Researcher: The target is an ACT domain-containing protein from Prevotella, possibly just one domain of it. What is the site like?

Modeller: It is mainly β-strands, bordered by helices and loops. All structures and outcomes here are computed predictions, not measurements.

Researcher: The target sequence is: MENRSGALLRILEMLRDNGISIVVSTLGDTDGFGIYRLICSDTEKAFRILRDKSLSVTISNVYAIRLADNRPGAAAEVVEKITKAGVGIKYMYSFMFAGNGIVVFRADNTDKAEEVVMLEKLDYITEEELRG

The starting minibinder, 93 residues long, is: DKKGKIKEIDVFWFDDDDNPNSLKVLLAIYKEDDGDYYYDDGDNIFFMYDEDKVKTEKDLKKVLKEIEEIKKELEAEGYKVRVRINPAGLKLN

The predicted pose of the binder on its target:
Amino acid sequence: MENRSGALLRILEMLRDNGISIVVSTLGDTDGFGIYRLICSDTEKAFRILRDKSLSVTISNVYAIRLADNRPGAAAEVVEKITKAGVGIKYMYSFMFAGNGIVVFRADNTDKAEEVVMLEKLDYITEEELRG
Amino acid sequence: DKKGKIKEIDVFWFDDDDNPNSLKVLLAIYKEDDGDYYYDDGDNIFFMYDEDKVKTEKDLKKVLKEIEEIKKELEAEGYKVRVRINPAGLKLN
């Protein structure tokens, strides 16, 4: 038997016990299911250790966009540019990093999302920058 | 080629306290990498069937057949699919 809090604690303990640091994470749910998404210090190792019979683990490509101005509506402007280009956003979450708001999003078409990020000159953050 | 792409780990599980008597099915869907690992561009489909919808072994077999058909269609498109089913949620009459 495992509820959402017990599953999350077990995930966190597995990461700790294997020396994996979390850069950012978000806890979600849907009816009957728990969801935990994270960007961490060693993606391949995390994927290997978290797979078991009670957990389903996948890997997604996401983009992290820095909101340099921190002004009201900055995230909405990013979302608007992406959606006007015909790119669907599967999900999004945000966090603070080095004094800036950061928006992380998953697109329904990764190649088209890359084109929009580059064409609109969105201030993306690389994995190297996030991991320090 | 990988400018700006960040790898995110997505972890899913059955929440035993939420709809505990329902049949719950999770399809984890991902594209195979050319390497040794099946971990790129994943997705998930969830199904939940109330206890009233799955009462008999025949009902269960019908649901499982539908899930297998979906899995086969996805595999024919080149995806890898793992199916997980909540065994603790079933009480058949």

Each round edits the template, meaning the best design so far. How does D10→T/W13→F fare?

Modeller: It scores below the start. Both positions lie in the binder's first strand, which pairs with target strands on either side. T10 loses aspartate's salt bridge to target R37 and side-chain hydrogen bonds to target T58 and S60. The smaller F13 no longer reaches target I35, Y36 or L55. Either edit could be responsible.

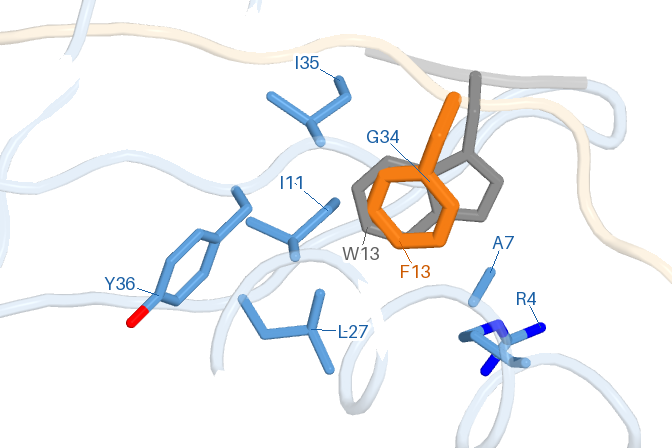
W13→F beside target I11, L27 and Y36, with the old side chain gray, the new orange and target residues blue. Here and below, any dashes link polar atoms that lie close in one sampled model; only those that persist from model to model count as bonds in the text.

Researcher: What about D41→E/R84→I?

Modeller: A large predicted loss. Binder loop residue D41 only grazes the target, and E41 makes no lasting contact. In the fourth strand, I84 still meets target S56 but cannot replace arginine's hydrogen bond to the target K53 backbone. These modest changes hardly explain the size of the drop.

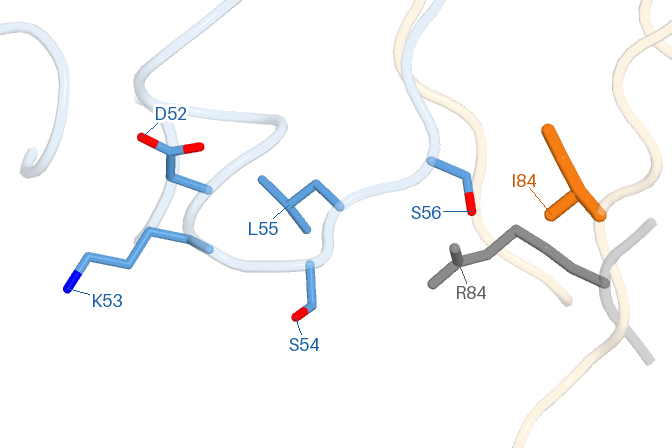
R84→I beside target K53 and S56.

Researcher: And F12→P/A28→M?

Modeller: It is far inferior by the score, and the binder cannot be placed reliably. Binder F12 normally forms a backbone hydrogen bond with target S56. Proline lacks the amide hydrogen, so it plausibly disrupts strand pairing, though added bulk at second-strand position 28, near target S56 and T58, may contribute.

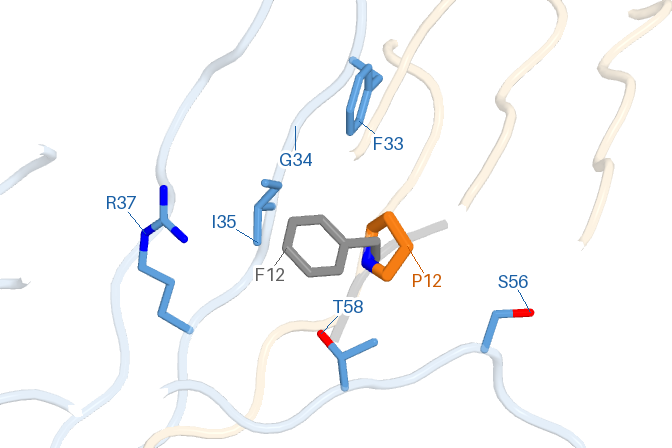
F12→P with target I35 and S56.

Researcher: How does I9→L/D10→N/D18→G do?

Modeller: It is predicted to be deleterious. In the first strand, L9 trades target T43 for F47, and N10 replaces the salt bridge to target R37 with a hydrogen bond. In the following loop, G18 loses contact with target G32. Their effects cannot be separated.

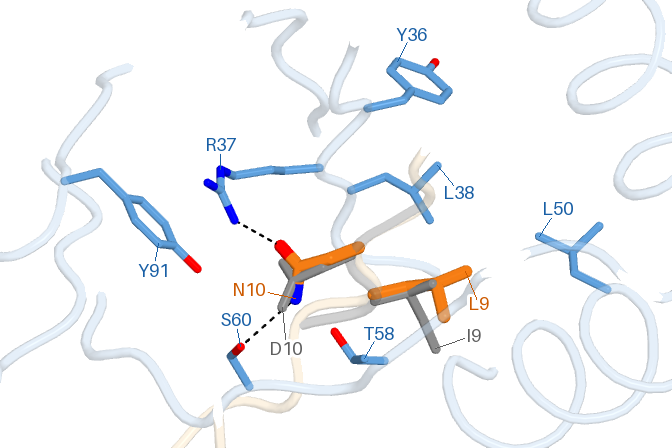
I9→L/D10→N near target R37, L38 and S60.

Researcher: What happens with F12→M/A28→S/N44→F?

Modeller: It scores above the start and becomes the template. M12 retains its backbone pairing and contact with target I35 while adding target F33. In the third strand, F44 rests against target S56, V57 and T58, a stretch asparagine only skims. S28 remains marginal. Fuller nonpolar packing may explain the gain, but no edit is isolated.

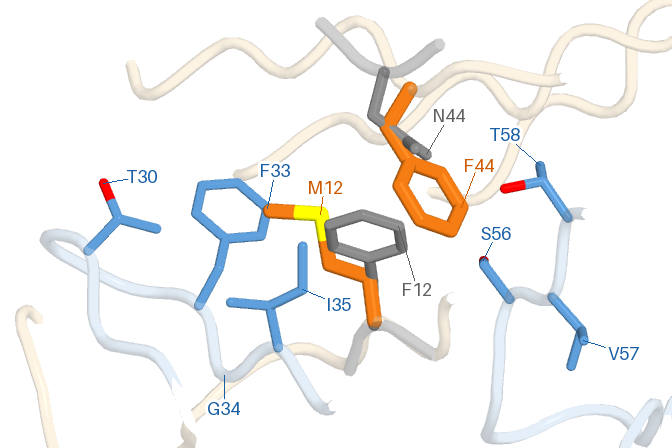
F12→M/N44→F near target F33, I35 and V57.

Researcher: And K5→R/D10→N on that template?

Modeller: A predicted gain, so both edits carry forward. Binder loop residue R5 keeps lysine's packing and adds salt bridges to D111 and E114 on a target helix. N10 gives up its salt bridge but hydrogen-bonds to target R37, S60 and Y91, its amide being both donor and acceptor. Since D10→N also appears in a losing round, its own contribution is uncertain.

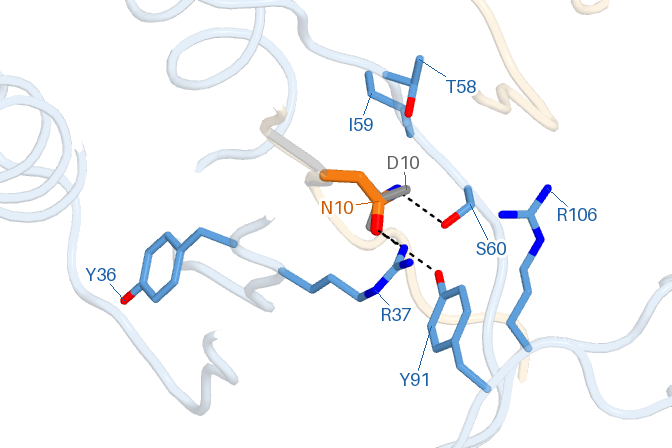
D10→N among target R37, S60 and Y91.

Researcher: What does D18→Q/V25→A/Y39→F do?

Modeller: It scores far below the template. Q18 loses target D31 and G32, while second-strand position 25 and loop position 39 remain peripheral. The binder shifts, and its K7 and E8 lose hydrogen bonds to target N61 and S60, respectively. That movement may matter more than any local change.

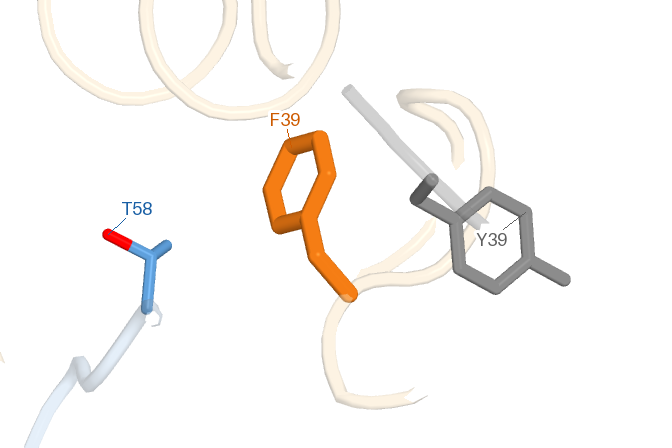
Y39→F near target T58, with the old binder laid onto the new pose.

Researcher: How about M12→L/Y37→I/Y39→M?

Modeller: It is inferior by the score. Branched L12 keeps target I35 but misses F33. In the binder's loop, I37 loses tyrosine's contact with target E44, and M39 only brushes target I59. Thinner packing is a plausible cause.

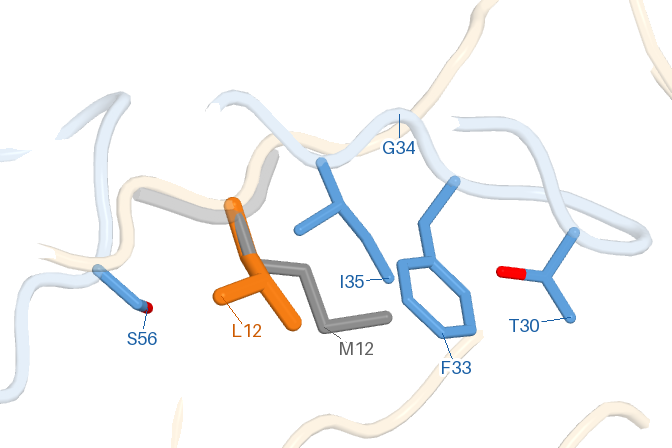
M12→L beside target F33 and I35.

Researcher: And K3→W/G42→W?

Modeller: A predicted loss. Near the binder's N-terminus, W3 adds target E114 to its contact with M118. W42 lies against target T58 but forfeits glycine's backbone hydrogen bonds to target I59 and R106. This loop may need glycine's small size or flexibility.

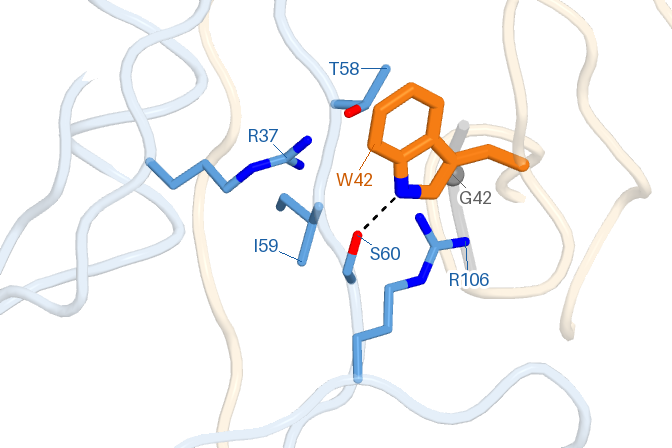
G42→W near target T58, I59 and R106.

Researcher: What comes of L26→I/D43→E?

Modeller: It is predicted to be neutral, so the template stays. Second-strand I26 adds target F33, and the longer third-strand E43 forms salt bridges with target R106 as well as K90. Binder M12 loses target I35, however, possibly offsetting these additions.

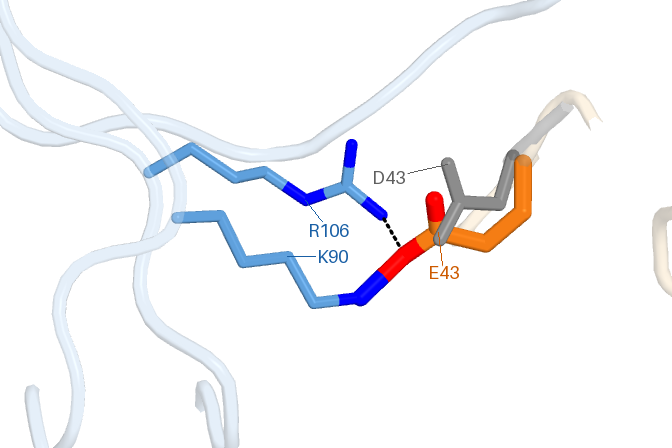
D43→E with target K90 and R106.

Researcher: And K2→N/D15→T?

Modeller: It scores about level and is not kept. Both are loop positions. N2 loses target E114, while T15 adds hydrogen bonds to the backbone of target G32 and F33. Binder D18 meanwhile loses its bond to target G32, suggesting an even exchange.

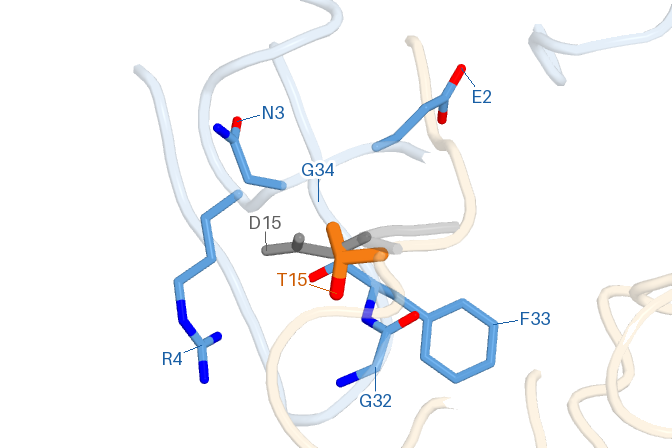
D15→T beside target G32 and F33.

Researcher: How does R5→F/E8→D/D18→Y compare?

Modeller: There is essentially no predicted change, and the template stands. F5 loses arginine's salt bridges but adds packing with target V62. The shorter first-strand D8 loses target R37 and I39, yet still hydrogen-bonds to target Y91 and Y93. Y18 replaces a like-charge approach to target D31 with a hydrogen bond, which may compensate.

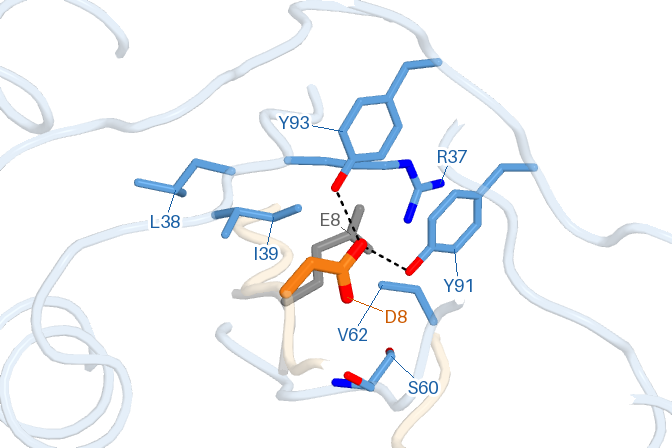
E8→D among target R37, Y91 and Y93.

Researcher: What about E8→K/D40→N?

Modeller: It is predicted to be deleterious. K8 puts a positive charge beside target R37 and loses side-chain hydrogen bonds to target S60 and Y93. Loop residue N40 loses aspartate's hydrogen bond to target N61. Charge repulsion probably contributes, though both edits weaken the modelled polar network.

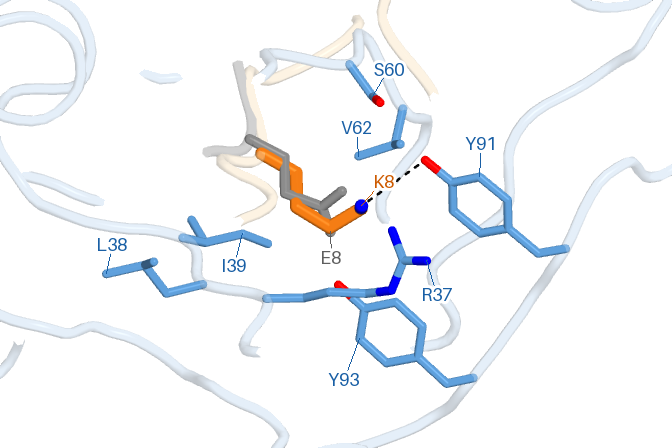
E8→K among target R37, S60 and Y93.

Researcher: And R5→I/Y38→A/R82→E?

Modeller: It is comparable by the score and is not carried forward. I5 loses the salt bridges to target D111 and E114, and loop residue A38 loses target E44. In the fourth strand, E82 turns a like-charge pairing with target R51 into a salt bridge, perhaps balancing those losses.

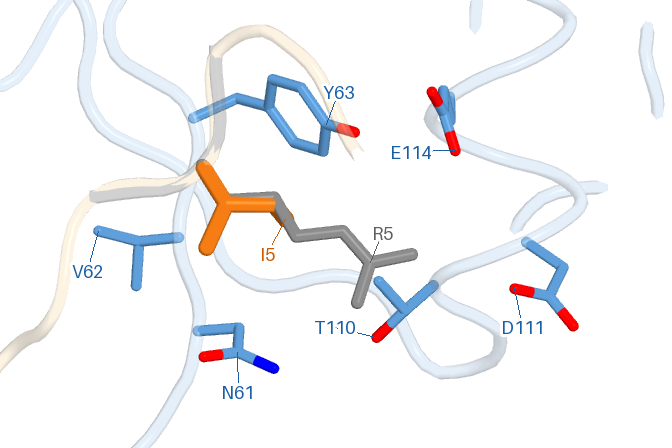
R5→I near target Y63, D111 and E114.

Researcher: What does W13→E/D18→K give?

Modeller: It scores below the template. Binder W13 covers a largely nonpolar patch including target A7, I11, L27 and L55. E13 keeps the backbone bond to target G34 but packs only against target Y36, and its charge probably suits the patch poorly. K18 also loses target D31 and G32.

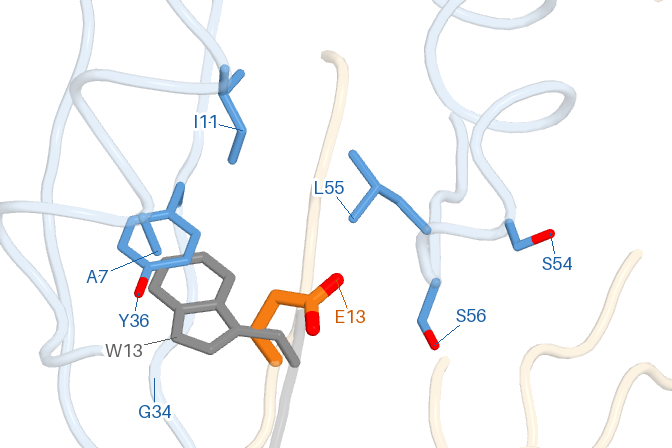
W13→E near target I11, Y36 and L55.

Researcher: And W13→M/F14→T?

Modeller: A large predicted loss. M13 keeps much of that patch and adds target L8, but loses target R4, I35 and L55. Next along the strand, T14 scarcely reaches target F33, where phenylalanine packs. Removing neighbouring aromatic rings may be costly, though their shares are unknown.

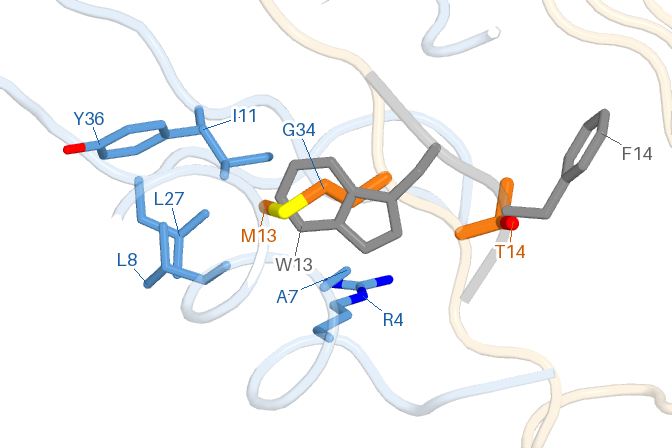
W13→M/F14→T near target R4, L8 and I11.

Researcher: Which design is best overall?

Modeller: The template from round six, carrying K5→R/D10→N/F12→M/A28→S/N44→F. It is superior to the start by the score, and its interface is confidently predicted.

Its sequence is: DKKGRIKEINVMWFDDDDNPNSLKVLLSIYKEDDGDYYYDDGDFIFFMYDEDKVKTEKDLKKVLKEIEEIKKELEAEGYKVRVRINPAGLKLN

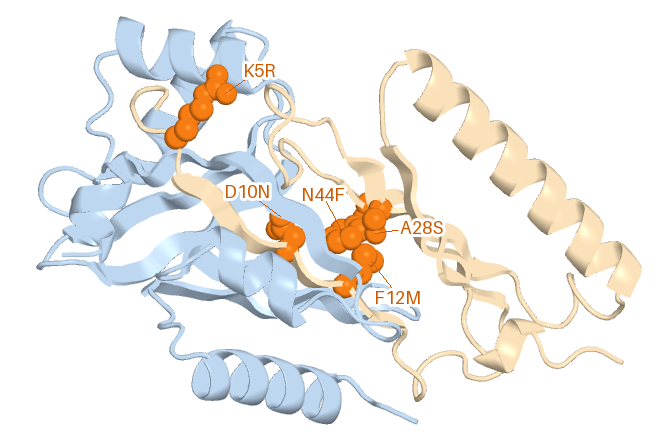
The final complex, with the target pale blue, the binder pale orange and side chains that differ from the start as orange spheres.

Researcher: So what does this target want from a binder?

Modeller: The predictions favor a strand, binder residues 6 to 13, whose backbone pairs with target G34, Y36 and L38 on one side and S56, T58, S60 and V62 on the other. Binder I6, I9 and V11 supply nonpolar packing, and every round replacing W13 loses. An acid at binder position 8 and asparagine at 10 suit the polar cluster around target R37 and Y91.

The favored binder also combines methionine at 12 with phenylalanine at 44, and retains aromatic F14 and glycine at 42. Arginine at 5 complements the target's acidic helix, although nonpolar replacements tie when combined with edits that relieve like-charge pairs.

The predictions argue against proline in the pairing strand, positive charge near target R37, bulk at binder position 42 and shrinking the aromatics at 13 and 14. Since every round combines edits, each preference remains an inference.